# Designing a minibinder for bacterial S-adenosylhomocysteine hydrolase

The target, bacterial S-adenosylhomocysteine hydrolase: MKNSKTLTTRVTERIARKRAKVLIREDFTDLGGYDQVGRILQALVRDGKLIKIGYGLYAKTRISTLNGSTVPAAPLPTLAKEALKRLGVSITPTRAEIDYQQGRSTQVPTGRLIGIQKRFNRKISFKEATINYELNTRQVPY

The starting binder: QEKILKEVAEIFLIFYYIYPGGSPELRKDMENLYNKAEKAPESQRKKILKLMRKIYKEIKKLQQ

A model of the two together, with the target as the first chain:
Amino acid sequence: MKNSKTLTTRVTERIARKRAKVLIREDFTDLGGYDQVGRILQALVRDGKLIKIGYGLYAKTRISTLNGSTVPAAPLPTLAKEALKRLGVSITPTRAEIDYQQGRSTQVPTGRLIGIQKRFNRKISFKEATINYELNTRQVPY
Amino acid sequence: QEKILKEVAEIFLIFYYIYPGGSPELRKDMENLYNKAEKAPESQRKKILKLMRKIYKEIKKLQQ
């Protein structure tokens, strides 16, 4: 069947059909050229339809039911964990999370520190929030 | 129960990412409340949600 839709339409429809909140460049390799898809994704960021959270990493936005404003689809730590899983990086508990869960600490762990099972150095951030990683090669993944 | 976490996240997202001019300390406190709610049992989540609603209401007054 011949498809007469533009690349922009194909990318937008792909995004709308995915249940995932995070979009990676690999989600679009079958649709068009890397640079063309990249320009479309950046236009969607300018339009407020996406946010960029890292190199080749984007997340959906949504309209808040509380005040009608456009917000990220989820908090950055949630988006980062989804991105890491999509990139093949297993997530582990951090030492702070284990200590808190086991009652050895009363300090609530930051969501900005994510335990990972293998080295990963792509920066994930949005506005002033940055995700840091704790390498835990011996921990069982979530 | 998941509805409670969804509203907690919504308040946090609005407050942290939409409101300009909130103090760094207040943004940190709201993030800590979200982190606590995420890891808490349902009864504690309800208490955290009530607190976050109160803070959100107070900050809205400052915006008029």

All structures here are predicted, and every outcome is computed from the modelled interface rather than measured.

## Trial 1: E10→M, L13→F, Y16→H

Changing E10→M, L13→F and Y16→H in the binder's first helix makes predicted affinity far lower than in the starting design. That design remains the parent, the best so far and the basis for the next trial.

In the parent, E10 forms a salt bridge with target R62, L13 rests against target V71, P72, A74 and P75, and Y16 hydrogen-bonds to target R112 and E128. Methionine removes a charge and phenylalanine adds bulk, but the variant cannot be placed reliably on the target, and no single change can be blamed.

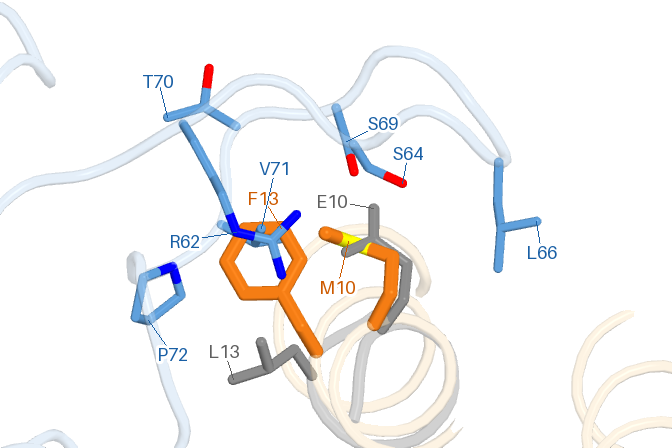
L13→F and E10→M laid onto the parent's pose, with old side chains gray, new ones orange, and target residues including R62, S64, V71 and P72 blue. Each close-up shows one of several predicted models, with close polar atoms joined by dashes; the text goes by what most predictions agree on, which may be fewer bonds.

## Trial 2: K39→E

K39→E, in the second helix, gives a much poorer predicted binder. The parent's lysine lies against target E97, Y100 and P109 and forms a salt bridge with E97. The variant has no dependable pose, but glutamate would plausibly turn that attraction into repulsion.

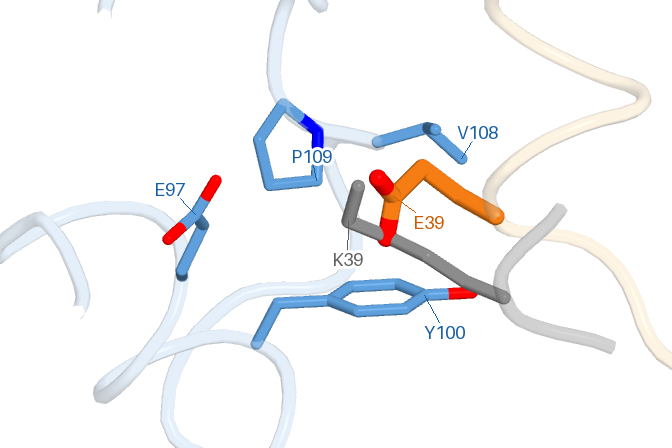
K39→E beside target E97, Y100, V108 and P109.

## Trial 3: N35→P

The calculation on N35→P, also in the second helix, strongly disfavors it. The asparagine only grazes the target loop from V108 to G111, so there is little contact to lose, yet no convincing complex emerges. Proline lacks the backbone NH that a helix uses for hydrogen bonding, and may distort the helix carrying binder E31, Y34 and K39.

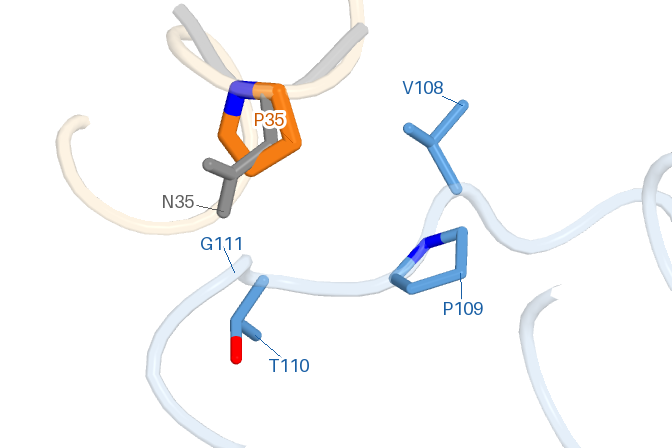
N35→P next to target V108, P109, T110 and G111.

## Trial 4: Y17→D, I18→L, N35→F

Together, Y17→D, I18→L and N35→F are expected to hurt badly. In the parent, Y17 ends the first helix against target P72 and F126, while I18, in the following loop, meets target S69 and V71. Aspartate would put a charge where a ring covered nonpolar surface. That is only one possible cause, since three residues change and the variant's placement is uncertain.

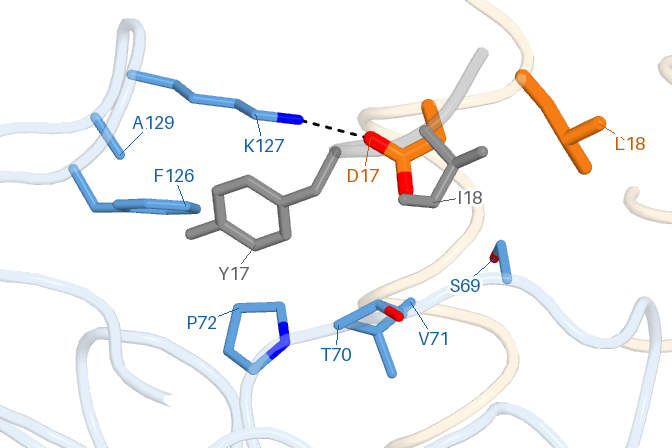
Y17→D and I18→L with target S69, V71, P72 and F126.

## Trial 5: F12→M, L13→K, I14→V

With F12→M, L13→K and I14→V in the first helix, predicted affinity is far lower. The parent's F12 touches target P75, and its I14 touches target S64, L66 and N67. Between them, L13 occupies a nonpolar patch where lysine's charge could be costly to bury. The model offers no trustworthy pose to check this against.

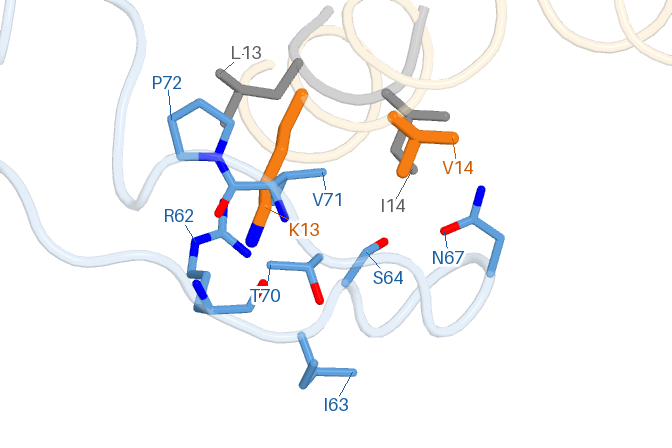
L13→K and I14→V laid onto the parent's pose, near target S64, N67, V71 and P72.

## Trial 6: I14→V

I14→V alone makes a much better predicted binder, which becomes the parent. Valine, one carbon smaller, keeps the contact with target L66 but loses those with S64 and N67 in this model. Binder Y16 also stops leaning on target E128.

Lost contacts do not explain such a gain, though the smaller side chain may let the helix sit more comfortably against the target loop. The result also suggests that trial 5's loss involved the changes at positions 12 or 13.

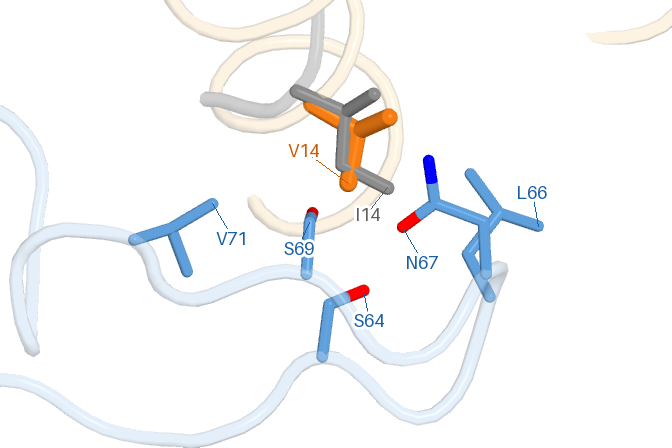
I14→V facing target S64, L66 and N67.

## Trial 7: E10→D, R27→K

The pair E10→D and R27→K is favored by the calculation, and both are carried forward. Aspartate keeps the salt bridge to target R62 and the hydrogen bond to S64. It also nestles against R62, and its hydrogen bond to the target backbone moves from T65 to L66.

In the second helix, K27 forms a salt bridge with target E128, which the parent's arginine only brushes, and binder Y16 regains its contact with E128. Both changes keep their charge while shortening its reach, and either could account for the gain.

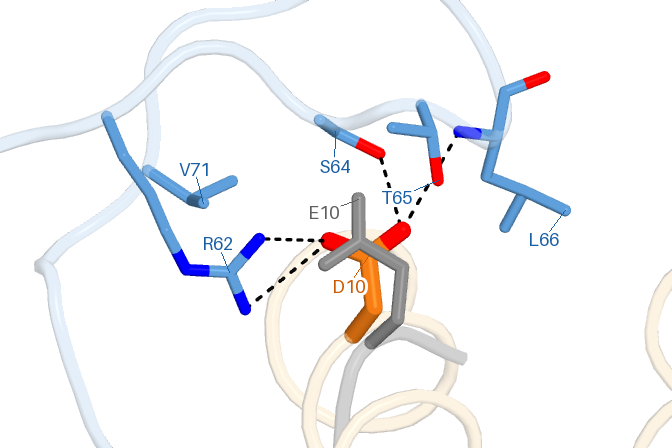
E10→D among target R62, S64, T65 and L66.

## Trial 8: Y16→M, I18→A, Y19→L

After Y16→M, I18→A and Y19→L, predicted affinity is higher, and this variant takes over as parent. Methionine gives up the tyrosine's contact with target E128 and its hydrogen bond to R112, which it merely skims. Alanine loses the packing against target S69 and V71, but its backbone hydrogen-bonds to target N67. Position 19 has no lasting target contact before or after.

A small residue at 18 may let the binder's loop approach more closely, although this trial does not separate the three changes.

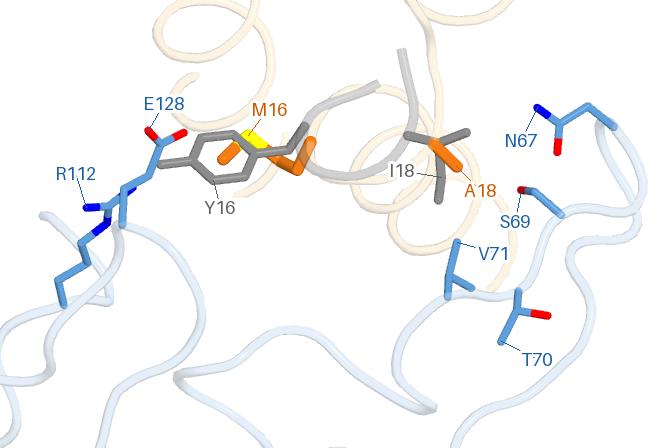
I18→A and Y16→M with target N67, S69, V71, R112 and E128.

## Trial 9: L13→I, E38→D

L13→I with E38→D yields a far poorer predicted binder. Isoleucine still meets target V71, A74 and P75 but misses P72, and D38 loses the glutamate's faint touch on target T78. Elsewhere, binder N35 gains a hydrogen bond to the backbone of target G111, while D10 loses its packing against target R62 and S64 and its hydrogen bond to S64. Isoleucine branches nearer the backbone than leucine, which might shift the first helix.

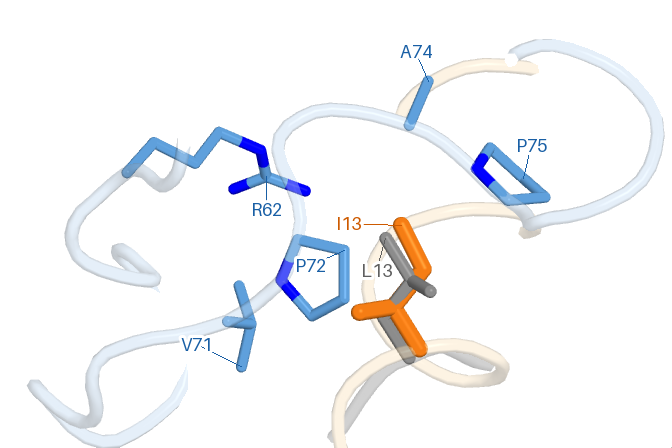
L13→I against target V71, P72, A74 and P75.

## Trial 10: Y17→L, E31→D, K36→F

Combining Y17→L, E31→D and K36→F is heavily disfavored by the calculation. In the parent, Y17 lies against target P72, F126 and K127, E31 forms a salt bridge with target R112, and K36 touches target V108. Removing the ring or shortening the acid could weaken those contacts, but the modelled complex is too uncertain to tell.

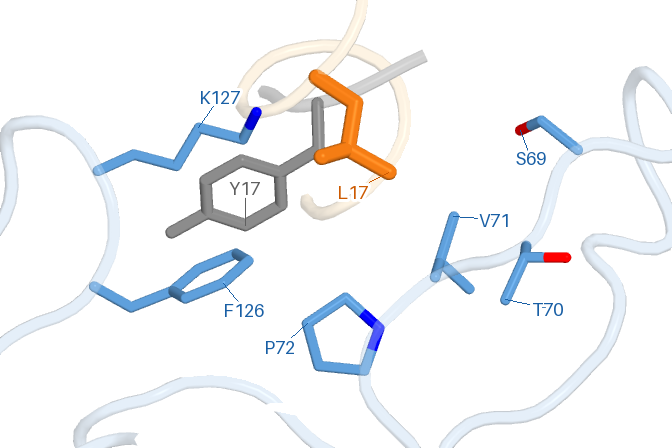
Y17→L near target P72, F126 and K127.

## Trial 11: A18→L

A18→L lowers predicted affinity. The backbone hydrogen bond to target N67 disappears, and leucine makes only glancing contact with target S69, T70 and V71. Binder D10 also loses its packing against target R62 and its bond to the L66 backbone. This single change supports the idea that a small residue at 18 lets the binder settle against the loop.

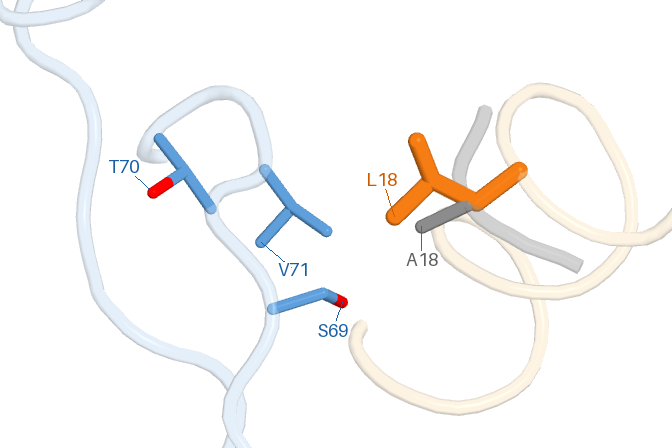
A18→L alongside target S69, T70 and V71.

## Trial 12: K6→R

K6→R leaves predicted affinity essentially unchanged, so the parent keeps its lysine. Neither side chain at this first-helix position makes steady contact with the target, and both are positively charged, which probably explains the indifference.

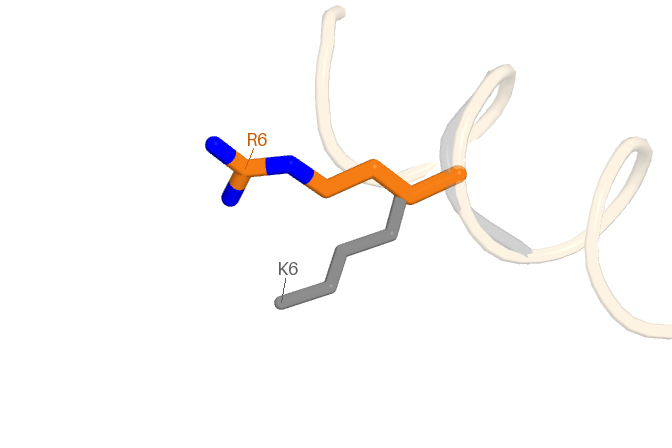
K6→R, with no target residue close enough to draw.

## Trial 13: D10→E, K36→R, E38→L

The set D10→E, K36→R and E38→L is expected to hurt. Glutamate keeps the salt bridge to target R62 but no longer packs against it, and its bond to the target backbone returns from L66 to T65. R36 still touches target V108, L38 has no stable partner, and binder K39 loses its packing against target E97 and P109.

Alongside trial 7, this hints that the shorter acid suits position 10, though neither trial isolates it.

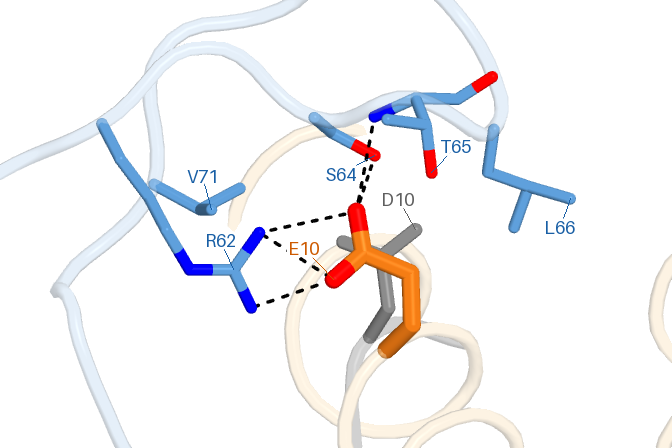
D10→E with target R62, S64, T65 and L66.

## Trial 14: Y17→K

Y17→K produces a poorer predicted binder. Lysine touches target T70 and hydrogen-bonds to its backbone, but abandons the tyrosine's contacts with target P72, F126 and K127. The new polar bond apparently cannot replace a broad ring lying on that surface.

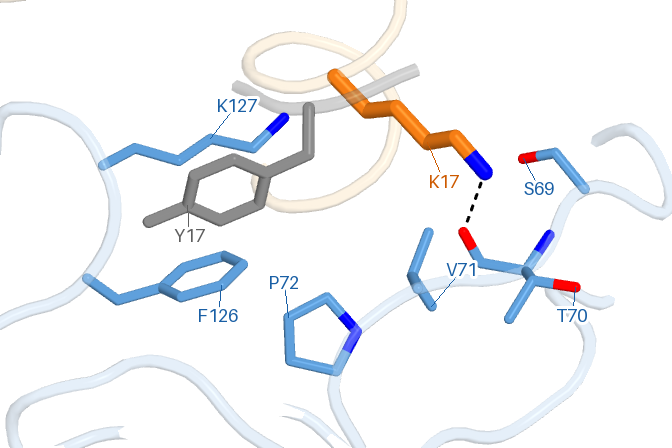
Y17→K with target T70, P72, F126 and K127.

## Trial 15: F12→H, Y17→F, K39→V

For F12→H, Y17→F and K39→V, predicted affinity is lower. Histidine retains the contact with target P75, and phenylalanine keeps the tyrosine's partners while adding target A129. Valine, however, reaches only target Y100, losing P109 and the salt bridge to E97. That makes position 39 the likeliest cause, in line with trial 2.

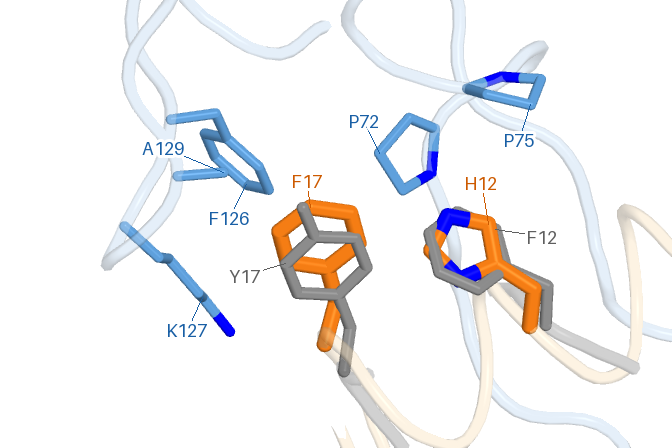
Y17→F and F12→H beside target P72, P75, F126, K127 and A129.

## Trial 16: L13→E, Y17→F, A18→K

The variant with L13→E, Y17→F and A18→K is disfavored by the calculation. E13 keeps leucine's contacts and adds a salt bridge to target R62, while F17 keeps the tyrosine's partners. K18 trades the bond to target N67 for contact with S69 and V71 and a hydrogen bond to the T70 backbone. Binder N35 also gains a bond to the backbone of target G111.

The contacts alone do not explain the decline. Drawing charged groups out of water may cost more than the new bonds repay.

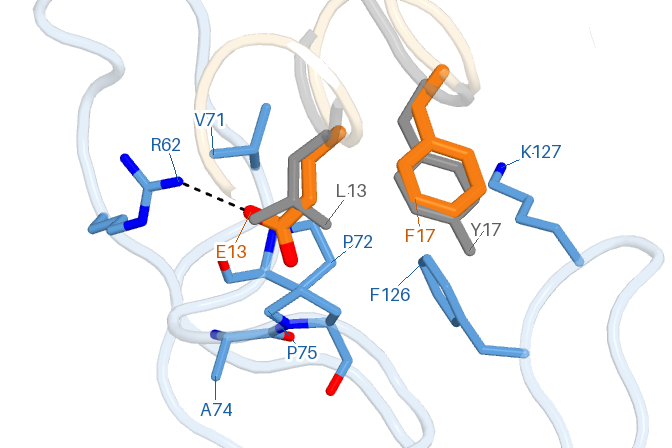
L13→E and Y17→F among target R62, V71, P72, P75 and F126.

## Trial 17: Y17→W, Y34→E, K39→S

Y17→W, Y34→E and K39→S together send predicted affinity sharply lower. Tryptophan extends the ring's contacts to target E128 and A129. Meanwhile, E34 scarcely reaches target P75, where Y34 rested, and S39 keeps only target Y100, losing P109 and the E97 salt bridge. Binder D10 also loses its packing against target R62 and its bond to the L66 backbone. These losses seem to outweigh anything the larger ring offers.

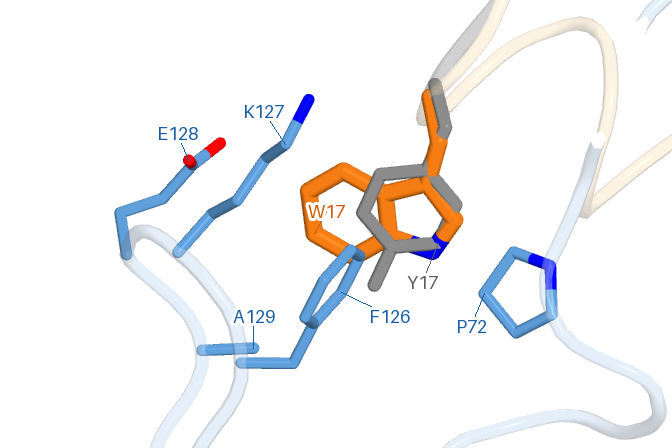
Y17→W with target P72, F126, K127, E128 and A129.

## Trial 18: A9→L, N35→Y

A9→L plus N35→Y makes a much poorer predicted binder. Leucine touches target P75, as alanine did, and Y35 lies against target T110 and hydrogen-bonds to its backbone. Binder E31 also gains contact with T110, and Y17 bonds to the backbone of target L76.

However, binder D10, L13 and Y17 lose their packing against target R62, P72 and K127, respectively. Added bulk at either changed position may tilt the binder away from its earlier fit.

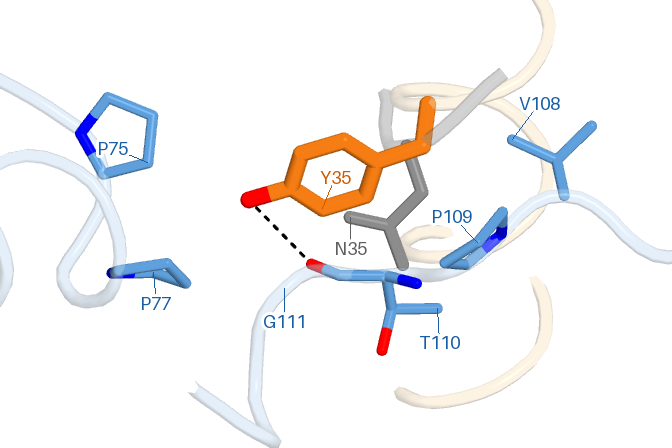
N35→Y near target V108, P109, T110 and G111.

## The resulting design

The best design is the parent from trial 8, carrying E10→D, I14→V, Y16→M, I18→A, Y19→L and R27→K. Its predicted affinity is far higher than the starting design's, and its interface is modelled with confidence.

Its sequence: QEKILKEVADIFLVFMYALPGGSPELKKDMENLYNKAEKAPESQRKKILKLMRKIYKEIKKLQQ

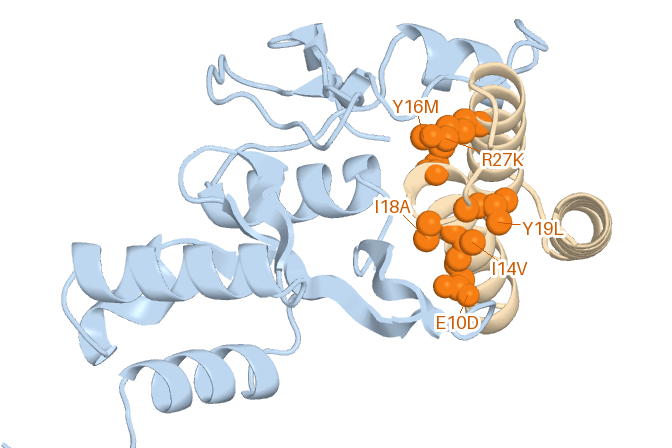
The final complex, with the target pale blue, the binder pale orange and side chains that differ from the start as orange spheres.

## What this target wants from a binder

The predictions favor a nonpolar center on the first helix. Binder L13 covers target V71, P72, A74 and P75, with A9, F12 and the second helix's Y34 also gathered around P75. Position 17 appears to need an aromatic ring against target P72, F126 and K127, and tyrosine is the best-supported choice.

Along the target stretch from R62 to N67, the calculation prefers compact side chains: valine at 14, alanine at 18 and, less certainly, aspartate at 10 to pair with R62. Binder I11 and Y56 add contact with target L66. On the second helix, the favored design matches charges, pairing K39 with target E97 and E31 with target R112, while K36 rests on target V108.

Single changes argue against glutamate at 39, proline at 35, lysine at 17 and leucine at 18. Combined changes suggest, more tentatively, avoiding replacements for L13, short uncharged residues at 39, an acid at 34 and extra bulk at 9 or 35. Extra contacts are no guarantee of higher predicted affinity, especially when they disturb the fit of binder D10, L13 and Y17.